Client: My target is an ANTAR domain-containing protein from Nocardiaceae: MMNAAIQVQNARALDNAVQLTEQLEKALGSRAAIDQAIGILISRTGCSDAEGYDTLRSIGRTEQKRTAVVAQAMVAESRNAARPRHRHTWIG

My starting antibody Fv is: VH: EVQLVQSGAEVKKPGSSVKVSCKASGYTFTDYAIHWVRQAPGQGLEWIGEIFTAKGGANYNQKFKDRATLTVDKSTSTAYMELSSLRSEDTAVYYCARELDPGDEYSFLGIWGQGTLVTVSS VL: DIQMTQSPSSVSASVGDRVTITCKASQGIYNGLAWYQQKPGKSPKLLIYAGNILASGVPSRFSDSGSGTDFTLTISSLQPEDFATYFCQQDFLGGITFGGGTKVEIK

A model of the two together, with the target as the first chain:
């Protein structure tokens, strides 16, 4: 059961999360980010479309993040991988 | 037509285990996750976990992680939920459900099995 | 964990009545919400998902409204087949949780 101070803090966190979500959706679109991340996973591991999606959702469950946020991070990491890091690969 | 058909009702003693099956038909089994949900008599719905049918990976509700085991048999298109160390509080109807659309950010449960009553009594 | 608080726990209503059921999430869940109908002795049935998309075969008298943490299921003109228990569900973070349910009973 929350007191009033906690309810105000939750309202602020909600508003910030809504605004960030809208910005991310406008920039990449949640579905587009997920599709792109699945493509990266297929390219890296040879998995199926279903397996790629399942990897993203499992990471989201484990890290307490939306699937779309996990996907966006993977897309951003892939864009920054102009110099592959030795023996370090991100695989879900 | 898409169907999930579950195994029959079970009566179990405390301390034993139960394994409920969920046979899928009418779609490509490995394309969709299967979820397990239970409902105690007169009560609401409680998510047990999900299993990714292509690889067999599972995610569990923290409440059940030490007692529940989700598995699949791809050759028979069948999902299984095993619950160990049964208590009287585990008396419930156990449902399997398939997610509506693979690739959506959120899992909405579009297809449900008929339910399996598990009764735990001395 | 995201808690879903559903109210009221029951509603007595007549055919033709407008019925509203509310669901409040402990934090924002955006369009990660669904509604289910369950009749006695039957499995739950998906009614509305992803904000306000009606599942296949669901009549237009069912609608969803709300945003952030507060969501409302509305049955605009209750029919005899609508007497059932209704559950909300989130899948925004941490796995699926359901509201406690609202039983819609004949008055």
């Amino acid at each position: 059961m929350m007191n009033a101070a906690i309810q105000v803090q939750n309202a602020r966190a909600l508003d910030n999360a809504v605004q960030l979500t809208e910005q991310l959706e406008k920039a990449l679109g949640s579905r587009a980010a997920i599709d792109q991340a699945i493509g990266i996973l297929i390219s890296r591991t040879g998995c199926s479309d279903a397996e790629g999606y399942d990897t993203l959702r499992s990471i989201g469950r484990t890290e307490q993040k939306r699937t779309a946020v996990v996907a966006q991070a993977m897309v951003a990491e892939s864009r920054n991988a102009a110099r592959p890091r030795h023996r370090h690969t991100w695989i879900g | 037509e898409v169907q999930l058909v579950q195994s029959g009702a079970e009566v179990k003693k405390p301390g034993s285990s139960v394994k409920v099956s969920c046979k899928a038909s009418g779609y490509t089994f490995t394309d969709y996750a299967i979820h397990w949900v239970r409902q105690a008599p007169g009560q609401g719905l409680e998510w047990i976990g999900e299993i990714f049918t292509a690889k067999g990976g599972a995610n569990y509700n923290q409440k059940f992680k030490d007692r529940a085991t989700l598995t699949v048999d791809k050759s028979t298109s069948t999902a299984y939920m095993e619950l160990s160390s049964l208590r009287s509080e585990d008396t419930a109807v156990y449902y399997c459900a398939r997610e509506l659309d693979p690739g959506d950010e959120y899992s909405f449960l579009g297809i449900w099995g008929q339910g399996t009553l598990v009764t735990v009594s001395s | 964990d995201i808690q879903m608080t559903q109210s009221p726990s029951s509603v007595s209503a007549s055919v033709g009545d407008r019925v509203t059921i509310t669901c409040k999430a402990s934090q924002g869940i955006y369009n990660g919400l669904a509604w289910y109908q369950q009749k006695p002795g039957k499995s739950p049935k998906l009614l509305i998902y992803a904000g306000n998309i009606l599942a296949s075969g669901v009549p237009s008298r069912f609608s969803d409204s709300g945003s952030g943490t507060d969501f409302t299921l509305t049955i605009s003109s209750l029919q005899p087949e609508d007497f059932a228990t209704y559950f909300c569900q989130q899948d925004f973070l941490g796995g699926i949780t359901f509201g406690g349910g609202t039983k819609v009973e004949i008055k």

Where do they meet?

Consultant: At a mostly helical site that includes the target's Arg31, Tyr53, Asp54, Arg57 and Arg61, plus a loop bearing Arg66. Every structure and outcome here comes from computed predictions, not measurements. Numbering is sequential along each chain; antibody residues are marked heavy or light, and the rest are the target's.

Client: Heavy Glu105 lies against Ala68 and forms a salt bridge with Arg66. Would heavy Glu105 to Asp be preferred over the start?

Consultant: Yes, it is predicted to bind far better, and becomes the parent, the design that mutations build on. Asp keeps those contacts and adds hydrogen bonds to Arg66 and the backbone of Thr67 and Ala68. The shorter side chain probably places its carboxylate where that backbone can reach it.

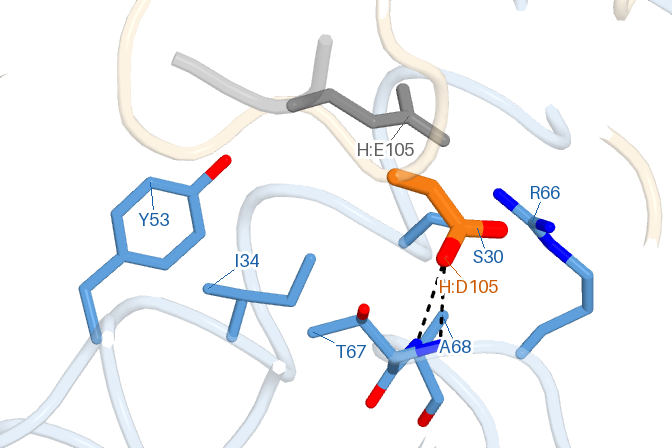
Heavy Glu105 to Asp near Arg66, Thr67 and Ala68, with the old side chain gray, the new orange and target residues blue. Only one of the repeated predictions is pictured each time, with dashes for its possible hydrogen bonds; the text counts only contacts that most of the models share.

Client: I'm curious whether heavy Asp105 to Tyr, at that same spot, holds the target more firmly.

Consultant: No, far less firmly in the prediction. No reliable pose emerges; presumably a bulky, neutral ring cannot replace the carboxylate's bonds.

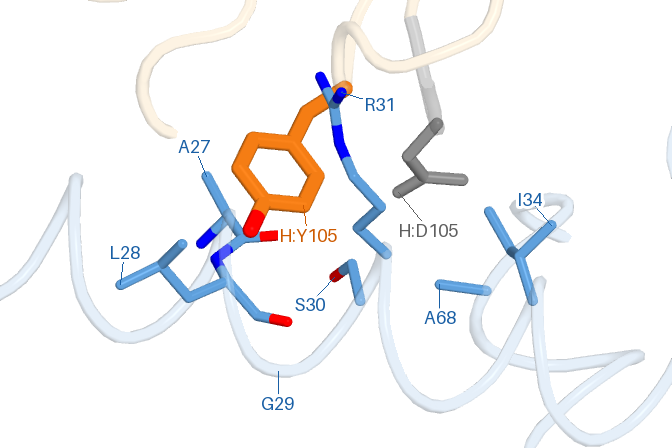
Heavy Asp105 to Tyr, overlaid on the parent's pose near Ser30, Ile34 and Ala68.

Client: Heavy Asp101 only grazes Arg31 and Tyr53. Could mutating it to Lys weaken the interaction?

Consultant: Unlikely; predicted binding stays similar, and the parent is kept. Lys finds no lasting partner, suggesting that charge matters little here.

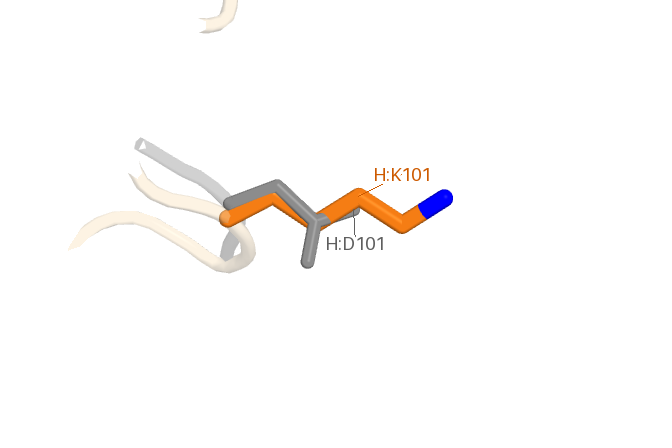
Heavy Asp101 to Lys, with the parent overlaid on the new pose and no target residue close enough to draw.

Client: Heavy Glu99 forms a salt bridge with Arg57. Verdict on heavy Glu99 to Trp?

Consultant: Strongly detrimental, as modelled. The complex is uncertain, but lost charge pairing and added bulk are plausible causes.

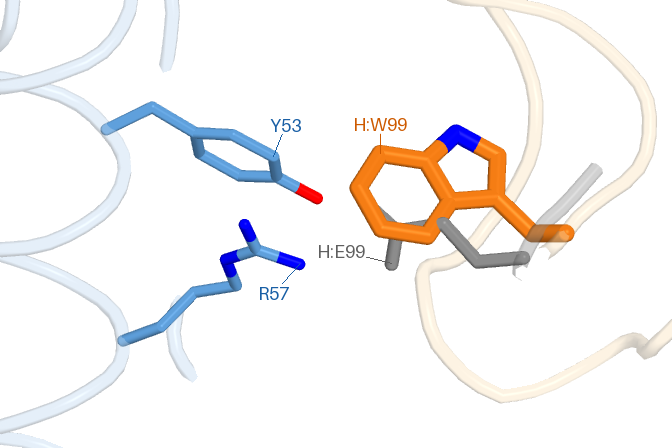
Heavy Glu99 to Trp, overlaid on the parent's pose near Tyr53 and Arg57.

Client: Heavy Ala54 rests against Ala50 and Glu51, with a backbone hydrogen bond to Asp54. Would heavy Ala54 to His be preferred?

Consultant: No, the parent is predicted to bind better. His touches only Ala50, and the pose shifts, drawing heavy Phe52 off Ser58 and Arg61. Some polar contacts form elsewhere, but the ring seems too large for this close approach.

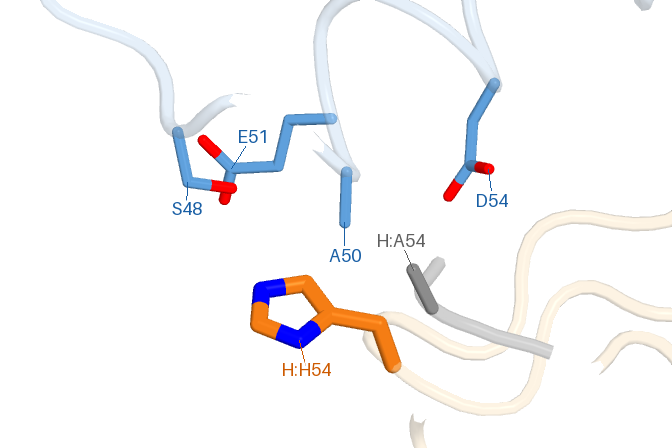
Heavy Ala54 to His near Ala50, Glu51 and Asp54.

Client: Heavy Ala33 just brushes Arg57. Does heavy Ala33 to Asp leave the target more firmly bound?

Consultant: No, far less firmly as computed, and the variant has no dependable placement. An acid near arginine sounds attractive, but it may be crowded or repelled by nearby Asp54.

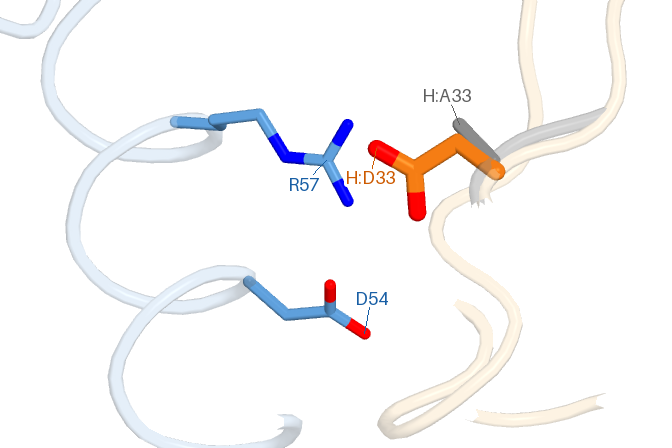
Heavy Ala33 to Asp, overlaid on the parent's pose near Asp54 and Arg57.

Client: Back to the residue bonding with Arg66, Thr67 and Ala68. Could heavy Asp105 to Phe weaken the interaction?

Consultant: Yes, it is expected to weaken it greatly. The pose is unresolved, but Phe offers neither charge nor side-chain hydrogen bonds, so it probably shares Tyr's problem.

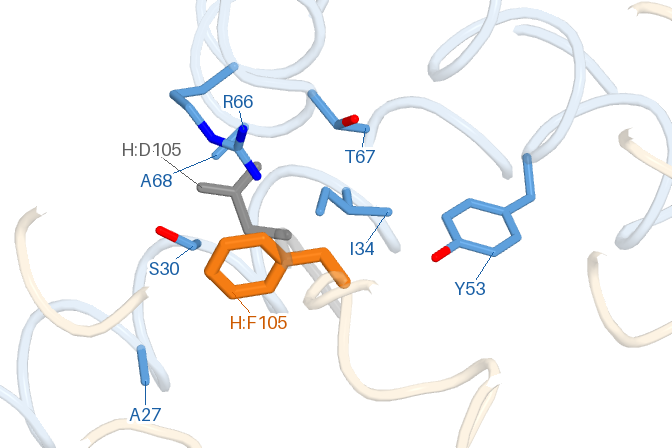
Heavy Asp105 to Phe, overlaid on the parent's pose near Arg66, Thr67 and Ala68.

Client: Heavy Thr30 hardly reaches Ala50. Verdict on heavy Thr30 to Ala together with heavy Asp105 to Tyr?

Consultant: Strongly detrimental in the prediction, with no trustworthy pose. The Tyr mutation does similar harm alone, so this trial says little about heavy Thr30.

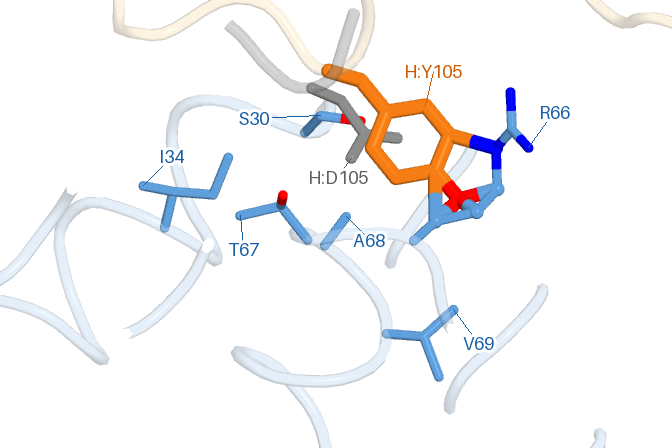
Heavy Asp105 to Tyr near Arg66, Thr67 and Ala68.

Client: Heavy Thr53 skims Asp54, and heavy Pro102 sits against Tyr53. Would heavy Thr53 to Ala plus heavy Pro102 to Asn be preferred?

Consultant: No, the parent's modelled binding is far better, and the variant cannot be placed with confidence. Losing proline may loosen its loop, but neither mutation is tried alone.

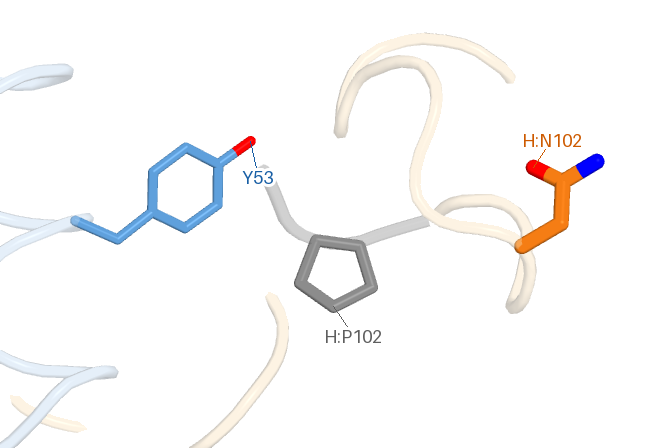
Heavy Pro102 to Asn, overlaid on the parent's pose near Tyr53.

Client: Light Gly95 makes only glancing contact with Arg61. I wonder whether light Gly95 to Gln gives a firmer hold.

Consultant: No, the predicted hold is about as firm, so the parent stays. Gln makes no stable contact, and the salt bridge from light Asp91 to Arg61 disappears at no evident cost.

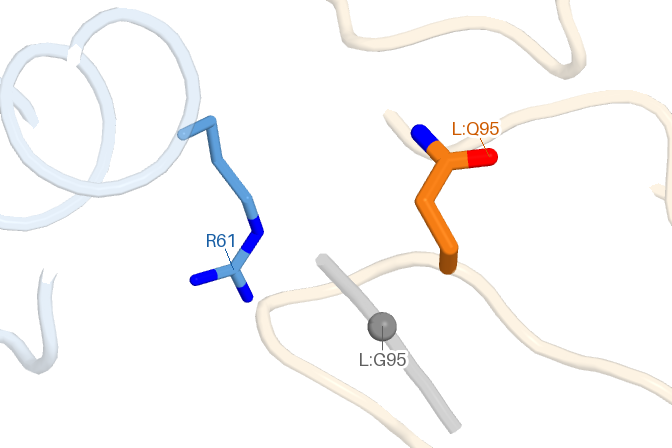
Light Gly95 to Gln near Arg61.

Client: Heavy Lys55 lies along Glu51 and Asp54, hydrogen bonding to Asp54 and Thr55, while light Tyr30 grazes Gln23 and Lys26. Could heavy Lys55 to Thr with light Tyr30 to Asp weaken the interaction?

Consultant: Unlikely; computed binding is similar, and neither is carried forward. Heavy Thr55 keeps the packing without the hydrogen bonds, while light Asp30 forms a salt bridge with Arg66. Gains and losses may cancel.

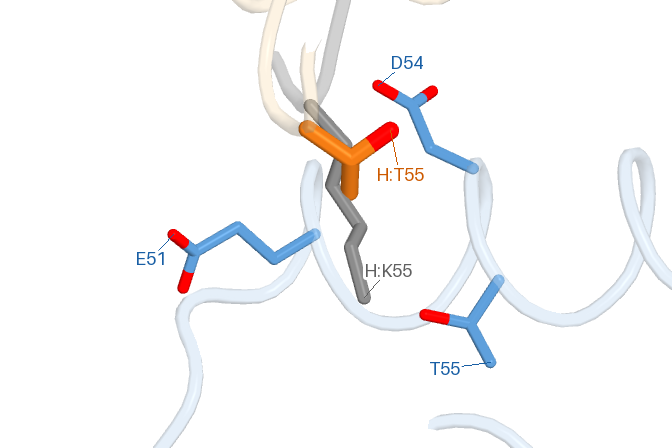
Heavy Lys55 to Thr near the target's Glu51, Asp54 and Thr55.

Client: Heavy Gly103 makes a backbone hydrogen bond to Tyr53. Verdict on heavy Gly103 to Tyr?

Consultant: Beneficial, as predicted, and this becomes the parent. Tyr nestles against Ile38, Asp49, Ala50 and Tyr53 and hydrogen bonds to the Ala50 backbone. The pose shifts, and heavy Glu50 and heavy Ser107 engage Arg57. The ring probably covers a partly hydrophobic patch that glycine leaves bare.

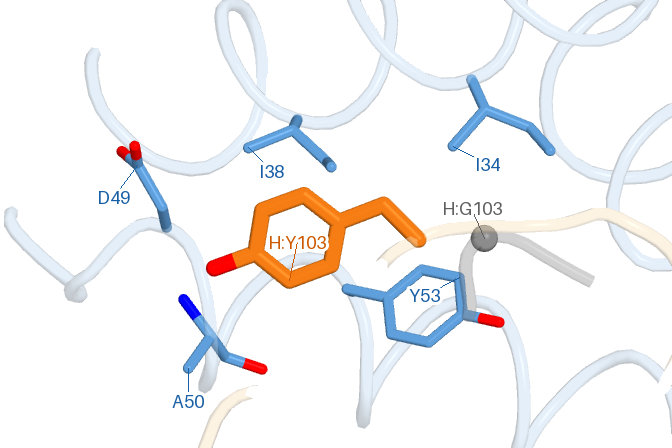
Heavy Gly103 to Tyr near Ile38, Asp49, Ala50 and Tyr53.

Client: Heavy Phe52 lies across Asp54, Arg57, Ser58 and Arg61, and heavy Asp104 has a backbone hydrogen bond to Tyr53. Would heavy Phe52 to Tyr with heavy Asp104 to Trp be preferred?

Consultant: No, the parent is expected to bind far better. In a shifted pose, heavy Tyr52 misses Arg61, Trp finds no steady partner, and heavy Tyr103 loses its bond to Ala50. Added bulk may displace the loops, though either mutation could be responsible.

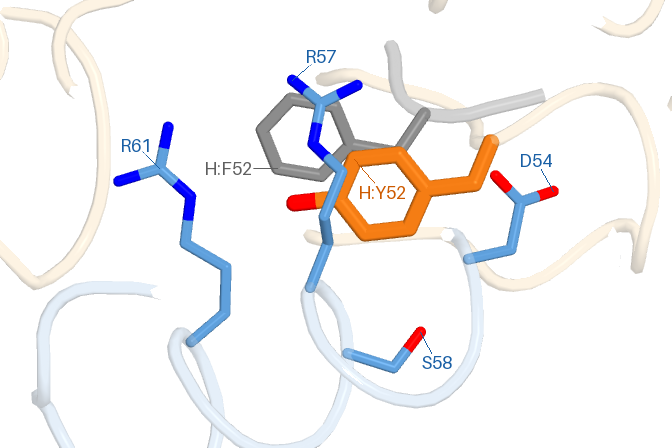
Heavy Phe52 to Tyr near Asp54, Arg57, Ser58 and Arg61.

Client: I'm curious about heavy Phe52 to Met, on that same helix, with heavy Asp105 to Ser, at the Arg66 salt bridge. Is the target held more firmly?

Consultant: No, far less firmly as modelled, with no convincing pose. Losing the carboxylate is the suspect, given the earlier trials, but Met may contribute.

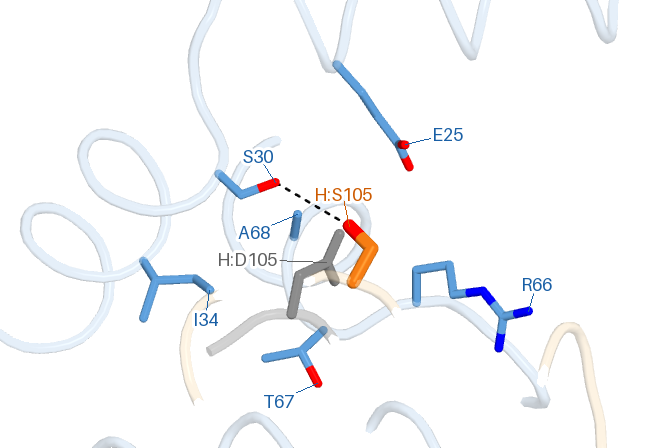
Heavy Asp105 to Ser near Arg66, Thr67 and Ala68.

Client: Heavy Lys55 still contacts Glu51, Asp54 and Thr55, and heavy Tyr103 covers the patch around Ala50. Could heavy Lys55 to Thr with heavy Tyr103 to Glu weaken the interaction?

Consultant: Unlikely; the prediction is about level, and the parent remains. Thr keeps its contacts with Glu51 and Asp54. The pose moves, with salt bridges from heavy Glu103 to Arg31 and heavy Lys74 to Glu51, which may offset the lost ring.

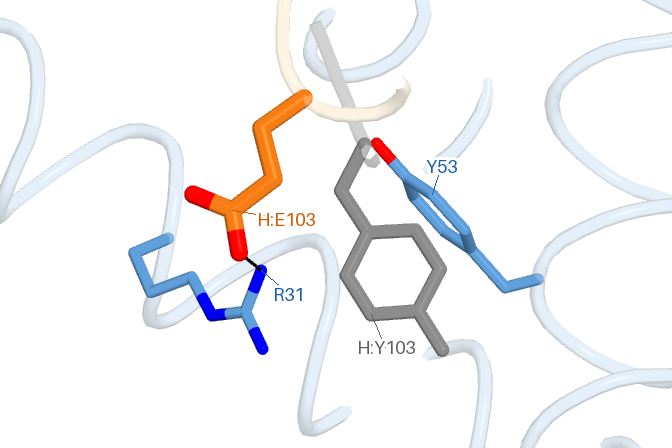
Heavy Tyr103 to Glu near Arg31 and Tyr53, with the parent overlaid on the new pose.

Client: Verdict on heavy Phe52 to Trp alone, where Phe spans Asp54 to Arg61?

Consultant: Detrimental, by prediction. Trp touches the same residues, but the antibody shifts and, despite new contacts elsewhere, heavy Glu50 loses Arg57 and heavy Asn59 loses Arg61. The larger ring probably pushes its neighbors out of position.

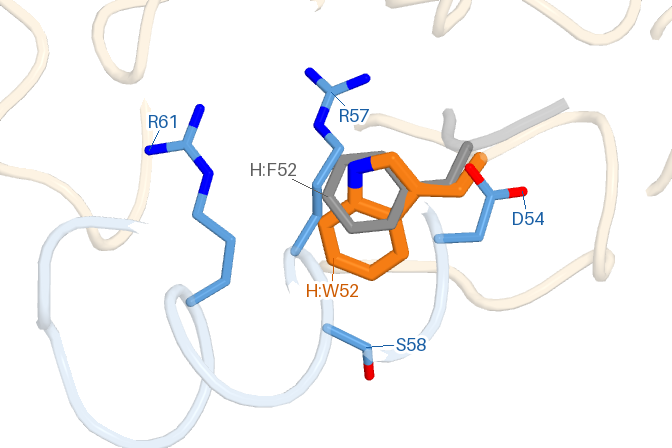
Heavy Phe52 to Trp near Asp54, Arg57, Ser58 and Arg61.

Client: Light Leu93 leans on Lys65. Would light Leu93 to Gly be preferred, combined with heavy Phe52 to Leu on the Arg57 helix?

Consultant: Yes, the pair is predicted to bind better and becomes the parent. Heavy Leu52 keeps Asp54, Arg57 and Ser58 but leaves Arg61, which gains hydrogen bonds with the light Gly93 backbone and heavy Ser107. Smaller residues may give Arg61 room to settle, though neither mutation can take the credit alone.

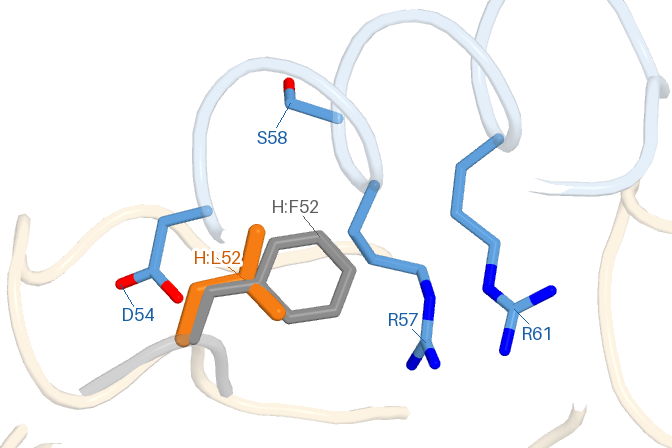
Heavy Phe52 to Leu near Asp54, Arg57, Ser58 and Arg61.

Client: With that leucine against Asp54, Arg57 and Ser58, does heavy Leu52 to Arg hold the target more firmly?

Consultant: No, less firmly as computed. Arg forms a salt bridge with Asp54 but sits close to Arg57, and heavy Tyr103 loses its bond to Ala50. Repulsion between the arginines probably outweighs the new pairing.

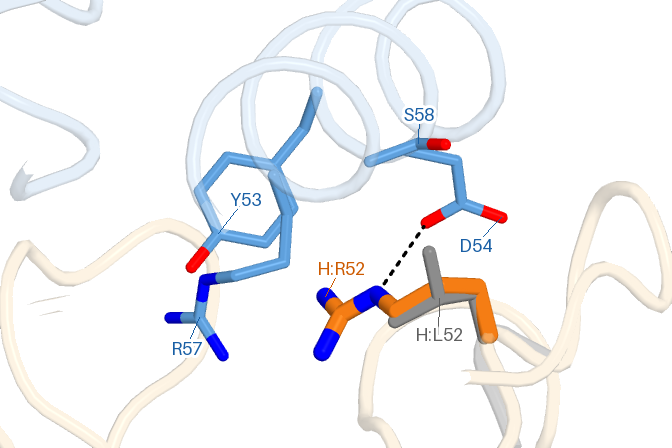
Heavy Leu52 to Arg near Tyr53, Asp54, Arg57 and Ser58.

Client: Which design ranks best overall?

Consultant: The one combining heavy Phe52 to Leu, heavy Gly103 to Tyr, heavy Glu105 to Asp and light Leu93 to Gly. It is predicted to bind far better than the start, with a confidently modelled interface: VH: EVQLVQSGAEVKKPGSSVKVSCKASGYTFTDYAIHWVRQAPGQGLEWIGEILTAKGGANYNQKFKDRATLTVDKSTSTAYMELSSLRSEDTAVYYCARELDPYDDYSFLGIWGQGTLVTVSS VL: DIQMTQSPSSVSASVGDRVTITCKASQGIYNGLAWYQQKPGKSPKLLIYAGNILASGVPSRFSDSGSGTDFTLTISSLQPEDFATYFCQQDFGGGITFGGGTKVEIK

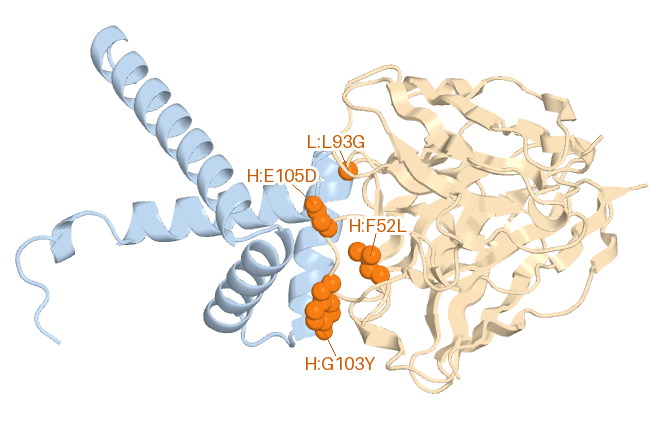
The final complex, with the target pale blue, the antibody pale orange and side chains that differ from the start as orange spheres.

Client: So what does this target want from a binder?

Consultant: The predictions favor well-placed acids facing its arginines. The clearest is heavy Asp105, which pairs with Arg66 and bonds to the adjacent backbone. Heavy Glu99 meets Arg57, supported by heavy Glu50, which shares Arg61 with light Asp91.

They also favor Tyr over Gly at heavy 103, against Ala50 and Tyr53, although Glu there holds level alongside heavy Thr55. Heavy 54 does better small, and a moderate hydrophobic side chain at heavy 52 works well with glycine at light 93.

They argue against aromatic rings replacing the acids at heavy 99 or 105, Trp or Arg at heavy 52, and Asp at heavy 33. A nearby opposite charge seems to help only when the side chain also fits and avoids like charges.